# Fitting an antibody to the loops and helices of a MarR regulator

This site on a DNA-binding MarR family transcriptional regulator from Micrococcaceae poses a mixed chemical problem. A proline and aromatic rings lie among polar and charged side chains, so a binder must cover nonpolar surface while finding partners for the polar groups it shields from water.

The target sequence: MSDLKLSVDSWESFFRAQVRVLQRLQRDPVFKKISIREYDVLYTLSNCPSGWVRLNELNRNVLLTQPSMSRLVERLEARGLIQRRAAEEDRRGVEIGLTQAGRELQKTIGREHAQDIHCLFSSSLSEQEMRELIRLSNKLEATANGTD

The starting antibody Fv: VH: DVQLQESGPSLVKPSQTLSLTCSVTGDSIDSNIQSWIRKFPGNRLEYMGYVLLYGRAHYNPSLKSRISITRDTSKNQYYLDLNSVTTEDTATYYCANGPGEYWGQGTLVTVSA VL: DIVLTQSPATLSVTPGNSVSLSCRASQSVSIDLHWYQQKSHESPRLLIKYASQLESGIPSRFSGSGSGTDFTLSINSVETEDFGMYFCQQISTRTVTFGGGTKLEIK

Backbone model:
């Protein structure tokens, strides 16, 4: 009971930090060509072993979910950054993968984005504090996803 | 032009932690997933796990309680820690770029009393 | 998780002849299957991506086919440098797995 306020304060502090950090990062010049939400799709595709994700599962795999994922995918395809393939076993299913241009753009933006993250975090937190942030964030994520 | 090289001990005692380093040149380790794979005596390969572009890892469920894969992008290195080893962990350990596009030379690790 | 069964375990062949190596998956992996070669005292080398795409620098005598659960690696006119181990790998799921391997040896 006495810890209720501490729990709520912890949540609010965490949530405010996430919102403000995301807002600042998404304004970085690196995201002028594609948005951070579009970049998240390129990043997600580069992080899976096959390089292909079913379109109807893409929202479960990205960090920044989209209410209109199909439209975002259409924009990326029109710019030549992603491509589609039919699943051999399920011809109704469509999978999304990076083109060569998409891979190169993900790498280019990713390097600069990582530097921007580094500059922001290292100016505010010590190495020990960053390690503790990772540890605490992983504990909360595991609880939110249920017991492993 | 990506090159990977494993380093670490060649002999580890049972119940200890096996720790290996993969040093990567020719590309940044945050440009692709980075894998650890081992080959047992008898030529069986096991995919141990990989670290994602920003440092999260995914592990083979058979190793989940014993394995940790981490990285240091400033050194362009990533690491394998395997806890509580037994003689059954004797194998040649490889680091690999992606699921296996480029491989290191491999390092034989023997687990023996 | 997805089990890949390679057959035969050992294949003896006279150089100049053609061979086919089989890989069967316990469930569909679509075309998300790679083939690797490992010669004695060497690291594995990627031969075929996505069931049928020949990797750059690999001789055209190598080819791959199949989808779903049944896959084949073919070597047309085997050369002496081709002897060694061959492994299939599925990358369809987050838990990547390898087949048990086929040893290609001189007859």
């Amino acid at each position: 009971m006495s810890d209720l306020k501490l729990s709520v304060d912890s949540w609010e502090s965490f949530f405010r930090a996430q919102v403000r950090v995301l807002q600042r990062l998404q304004r970085d010049p690196v995201f002028k060509k594609i948005s951070i939400r579009e970049y998240d799709v390129l990043y997600t595709l580069s992080n899976c072993p096959s390089g292909w994700v079913r379109l109807n599962e893409l929202n479960r795999n990205v960090l920044l979910t989209q209410p209109s994922m199909s439209r975002l995918v259409e924009r990326l395809e029109a710019r030549g950054l992603i491509q589609r393939r039919a699943a051999e076993e399920d011809r109704r299913g469509v999978e999304i993968g990076l083109t060569q241009a998409g891979r190169e753009l993900q790498k280019t933006i990713g390097r600069e984005h990582a530097q921007d993250i580094h500059c922001l975090f290292s100016s505010s937190l010590s190495e020990q504090e960053m390690r503790e942030l990772i540890r605490l964030s992983n504990k909360l994520e595991a609880t939110a996803n249920g017991t492993d | 032009d990506v090159q990977l090289q494993e380093s670490g001990p060649s002999l580890v005692k049972p119940s200890q932690t096996l720790s290996l380093t993969c040093s990567v040149t020719g590309d940044s380790i945050d440009s692709n997933i980075q894998s650890w794979i081992r080959k047992f005596p008898g030529n069986r390969l096991e995919y141990m796990g990989y670290v994602l572009l920003y440092g999260r890892a995914h592990y083979n469920p058979s190793l989940k309680s014993r394995i940790s894969i981490t990285r240091d992008t400033s050194k362009n290195q990533y690491y394998l820690d395997l806890n509580s080893v037994t003689t059954e962990d004797t194998a040649t350990y490889y680091c690999a770029n992606g699921p296996g596009e480029y491989w290191g030379q491999g390092t034989l690790v023997t687990v023996s009393a | 998780d997805i089990v890949l069964t390679q057959s035969p375990a050992t294949l003896s062949v006279t150089p100049g002849n053609s061979v086919s190596l089989s890989c069967r998956a316990s469930q569909s992996v679509s075309i998300d299957l790679h083939w690797y070669q490992q010669k004695s005292h060497e690291s594995p080398r990627l031969l075929i991506k996505y069931a049928s795409q020949l990797e750059s620098g690999i001789p055209s005598r190598f080819s791959g086919s199949g989808s779903g659960t049944d896959f084949t690696l073919s070597i047309n006119s085997v050369e002496t440098e081709d002897f060694g181990m061959y492994f299939c790998q599925q990358i369809s799921t987050r838990t990547v797995t390898f087949g048990g391997g086929t040893k290609l040896e001189i007859k």

Antibody residues are marked heavy or light and numbered sequentially along each chain. All structures and effects on binding described here come from computation, and none has been measured.

## Heavy Y50E

What happens when glutamate replaces this CDR-H2 tyrosine? The modelled interface deteriorates sharply. Heavy Y50 rests against target P49, a favourable pairing of aromatic ring and proline. The variant yields no reliable structure, but trading that ring for a charge beside a nonpolar residue is a plausible cause. The starting design remains the running best.

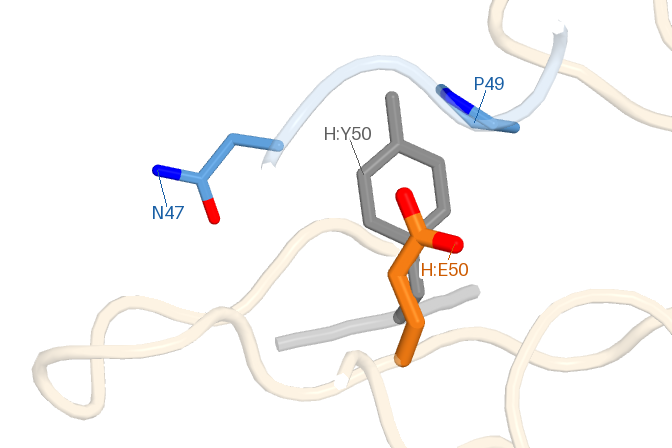
Heavy Y50E is shown with the old side chain in gray, the new one in orange, and target N47 and P49 in blue. In every panel, a dashed line is a polar contact in that particular model; the description keeps to bonds found in a majority of the models.

## Heavy L53Q

How does glutamine compare with leucine at this CDR-H2 position? Predicted binding is essentially unchanged. Glutamine keeps the contact with target Y43, hydrogen-bonds to target Q106, and bonds through its backbone to target N47. These bonds may only repay the cost of taking polar groups out of water. The mutation is not kept.

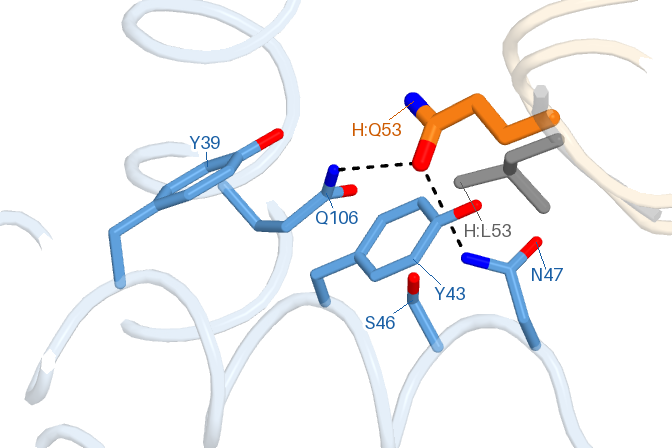
Heavy L53Q appears with target Y39, Y43, S46, N47 and Q106.

## Light D32G

What follows from reducing this CDR-L1 aspartate to glycine? The mutation is predicted to impair binding severely. Light D32 touches target S50 and forms a salt bridge with target R85, although it also lies near the like charge of target E95. The variant cannot be placed with confidence. Losing the bridge, and perhaps loosening the loop, probably outweighs any relief from repulsion, and aspartate stays.

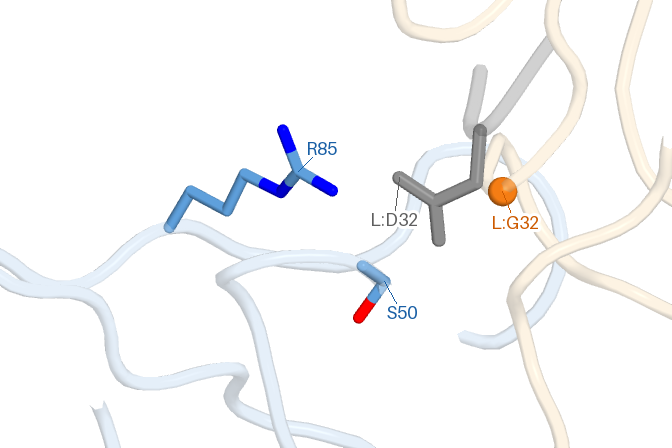
Light D32G is drawn beside target S50 and R85.

## Light Y50V

How does valine fare in place of this CDR-L2 tyrosine? The modelled interface deteriorates. Light Y50 lies against target W52 and hydrogen-bonds to the backbone of target S50. Valine, shorter and without a hydroxyl, does neither and only grazes target R85. The running best keeps its tyrosine.

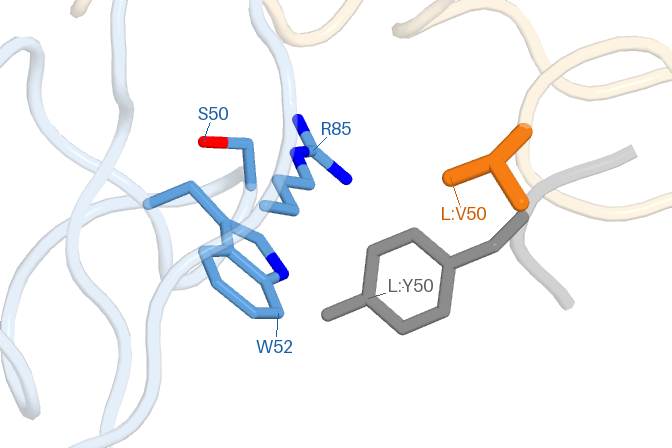
Light Y50V is shown with target S50, W52 and R85.

## Heavy I33V

What does trimming one carbon from this CDR-H1 isoleucine do? It is predicted to impair binding greatly. Heavy I33 fits against target N47 and P49, whereas the valine variant has no dependable bound structure. Such sensitivity suggests that the fit needs isoleucine's full reach, and the mutation is dropped.

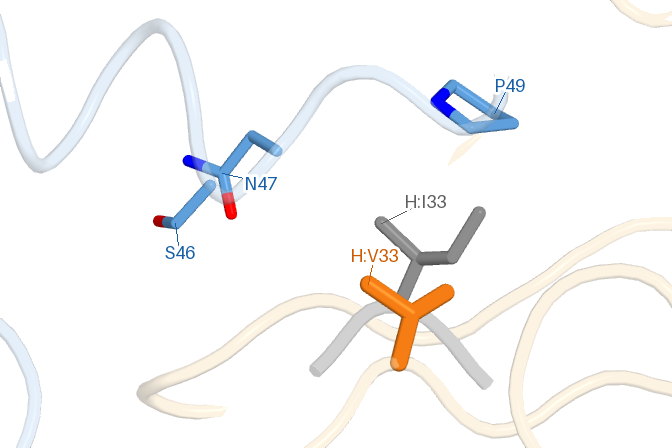
Heavy I33V appears beside target S46, N47 and P49.

## Light I91A

What is the effect of exchanging this CDR-L3 isoleucine for alanine? The modelled interface deteriorates markedly. Light I91 covers target P49 and S50. A lone methyl group would probably leave a gap there, though the variant's placement is too uncertain to confirm it. Isoleucine is retained.

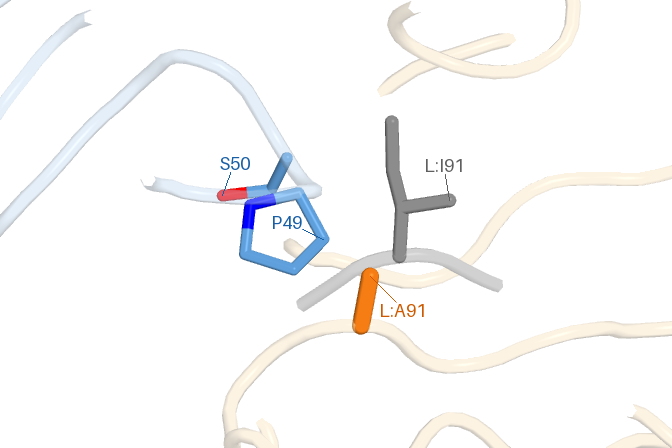
Light I91A is drawn with target P49 and S50.

## Heavy I33T

How does threonine compare with isoleucine in CDR-H1? This variant is predicted to impair binding severely, and it gives no trustworthy structure. Threonine is branched like isoleucine, but shorter and more polar. Since nonpolar valine also fares badly, lost packing against target N47 and P49 is a simpler explanation than polarity alone. The starting design is still the running best.

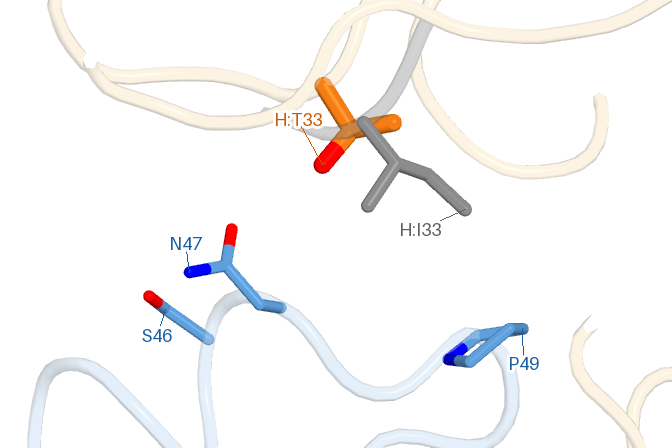
Heavy I33T is shown near target S46, N47 and P49.

## Heavy L53F

What happens when this CDR-H2 leucine becomes phenylalanine? The modelled interface improves, making this variant the running best. Where leucine touches target Y43, phenylalanine lies against target K107, whose long hydrocarbon stem can suit an aromatic ring.

Neighbouring contacts shift too. Heavy L52 now meets target Y43 and S46, and heavy Y50 hydrogen-bonds to the backbone of target N47. Heavy S31 leaves target K107, while heavy Y54 loses its bond to target Y39 and its contact with target Y43. The gain may reflect this whole rearrangement.

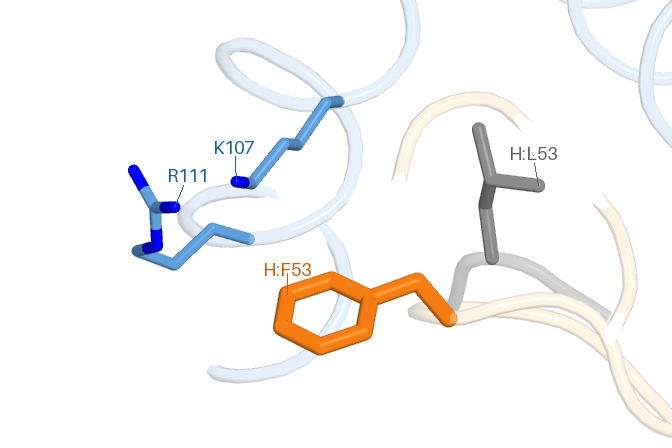
Heavy L53F appears with target K107 and R111, with the old binder laid onto the new pose.

## Heavy Y54L

With heavy F53 in place, what does leucine do at the adjacent CDR-H2 position? It is predicted to impair binding. In the running best, heavy Y54 lies over target G110 and R111 on a helix and hydrogen-bonds to that arginine. Leucine touches target G110 and A114 but loses the bond, and heavy H58 loses its bond to target N47.

Heavy F53 gains contact with target R111, and heavy R56 gains a hydrogen bond to target N138 and a salt bridge with target E141. These apparently do not compensate, and tyrosine stays.

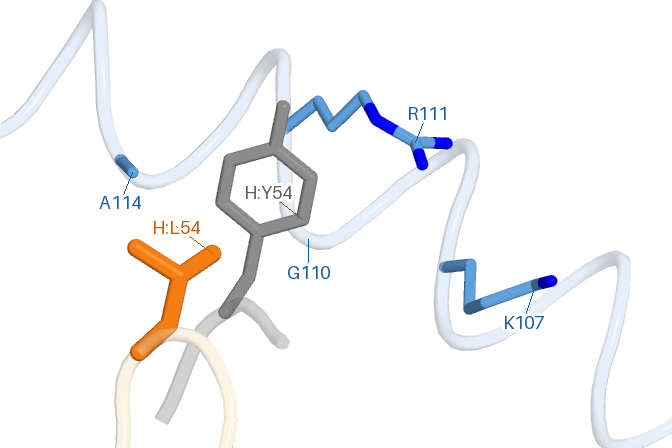
Heavy Y54L is drawn with target K107, G110, R111 and A114.

## Heavy Y54M

How does flexible methionine fare at the same position? Again the modelled interface deteriorates, leaving the running best unchanged. Methionine rests on target A114 and gives up tyrosine's contacts with target G110 and R111. The surrounding gains and losses repeat those seen with leucine, and heavy F53 also leaves target K107. Together, these variants suggest that hydrophobicity alone cannot replace tyrosine's broad ring and hydroxyl.

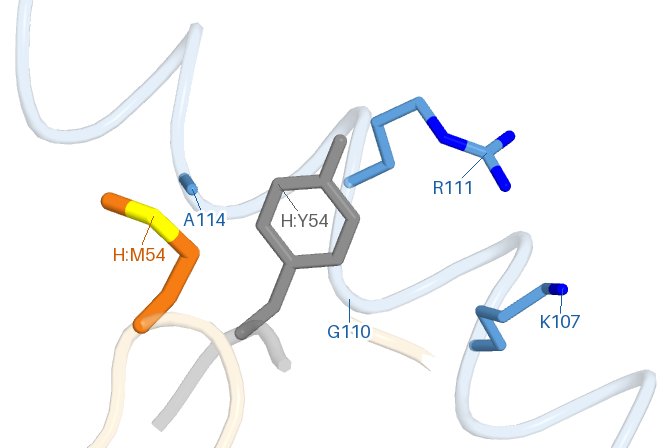
Heavy Y54M is shown beside target K107, G110, R111 and A114.

## Light T93Y

What comes of replacing this CDR-L3 threonine with tyrosine? The mutation is predicted to impair binding greatly. Threonine only brushes target P49, while tyrosine reaches target C48, V53 and N61. However, heavy H58 loses its hydrogen bond to target N47, and light R94 loses its bond to that residue's backbone. The bulky ring may win its new contacts by disturbing the existing fit. Threonine is kept.

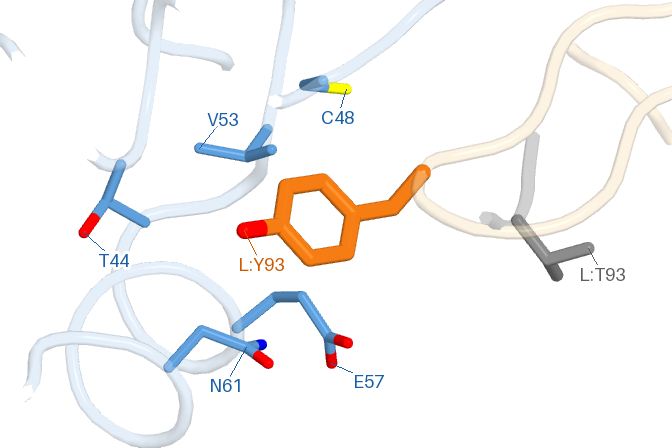
Light T93Y appears with target T44, C48, V53, E57 and N61.

## Heavy L52V

What does shortening this CDR-H2 leucine to valine do? It is predicted to improve binding, and it joins heavy L53F in the running best. Both side chains contact target Y43, S46 and N47, and the new interactions arise in CDR-H1. The backbone of heavy I29 hydrogen-bonds to target R103, while heavy N32 bonds to target S46 and the backbone of target R103. The smaller side chain may let the neighbouring loop settle closer.

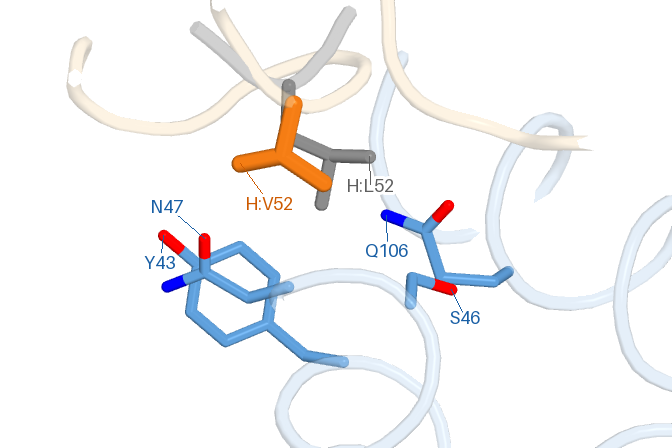
Heavy L52V is drawn with target Y43, S46, N47 and Q106.

## Heavy I29S + light R94K

How do serine in CDR-H1 and lysine in CDR-L3 fare together? The modelled interface improves, and both mutations enter the running best. Heavy S29 lacks isoleucine's backbone bond to target R103 and only skims target Q100 and R103. Light K94 rests against target N47, replacing arginine's hydrogen bond to that residue's backbone. These contacts do not explain the gain, and neither mutation can be credited separately.

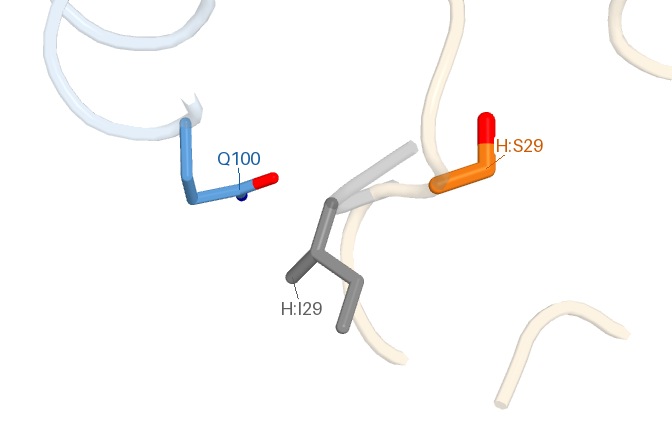
Heavy I29S is shown with target Q100.

## Heavy D30Q

What changes when this CDR-H1 aspartate becomes neutral glutamine? The modelled interface holds about steady. Either side chain makes only glancing contact with target R103, which may be why the exchange matters little. Heavy D27 also comes near the like charge of target E104. The mutation is not carried forward.

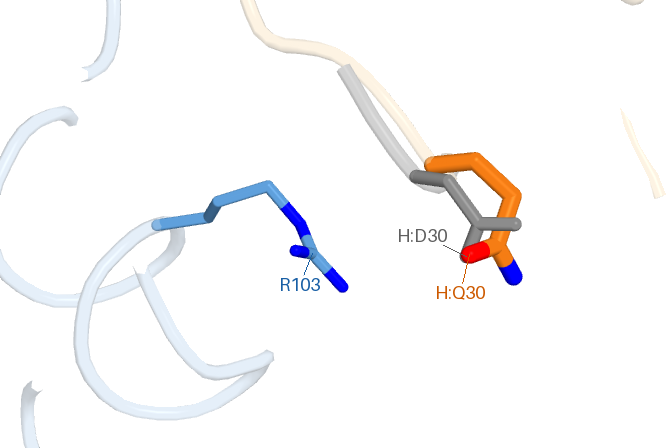
Heavy D30Q appears beside target R103.

## The resulting design

The best design carries heavy I29S + heavy L52V + heavy L53F + light R94K. Together these mutations are predicted to improve binding greatly over the start, and the interface is modelled with confidence.

Its sequence: VH: DVQLQESGPSLVKPSQTLSLTCSVTGDSSDSNIQSWIRKFPGNRLEYMGYVVFYGRAHYNPSLKSRISITRDTSKNQYYLDLNSVTTEDTATYYCANGPGEYWGQGTLVTVSA VL: DIVLTQSPATLSVTPGNSVSLSCRASQSVSIDLHWYQQKSHESPRLLIKYASQLESGIPSRFSGSGSGTDFTLSINSVETEDFGMYFCQQISTKTVTFGGGTKLEIK

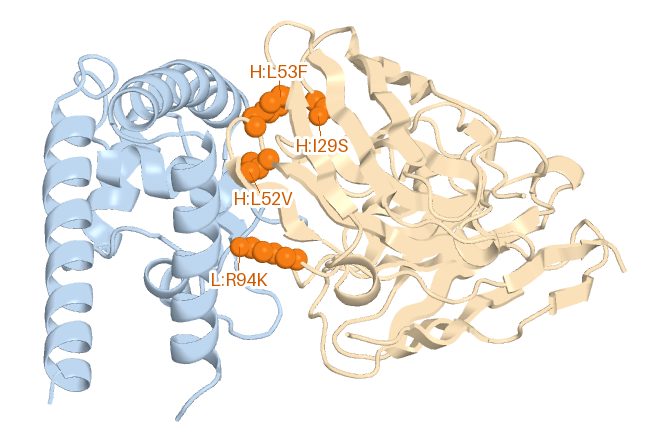
The whole final complex shows the target in pale blue and the binder in pale orange, with side chains that differ from the start as orange spheres.

## What this target wants from a binder

The predictions favor substantial nonpolar side chains around target P49, supplied by heavy I33, heavy Y50, light I91 and light V96. Tyrosines suit this loop by combining packing with hydrogen bonding: heavy Y50 bonds to target N47, while light Y50 bonds to the backbone of target S50 and meets target W52. Nearby, acidic light D32 pairs with target R85.

Along the helices, the models favor compact heavy V52 against target Y43 and S46, aromatic heavy F53 against target K107, and heavy Y54 across target K107, G110, R111 and A114. That tyrosine no longer bonds to target R111 in the best design, so its ring may matter more than its hydroxyl. Polar heavy N32 links target S46, Q106 and the backbone of target R103. Heavy S29 and light K94 are supported only as a pair.

The predictions argue against shrinking the isoleucines around target P49, giving up the interface tyrosines for the nonaromatic residues tried, removing light D32's side chain, or putting a bulky ring at light position 93. New contacts alone do not ensure better predicted binding, so each should be weighed against what the rest of the interface loses.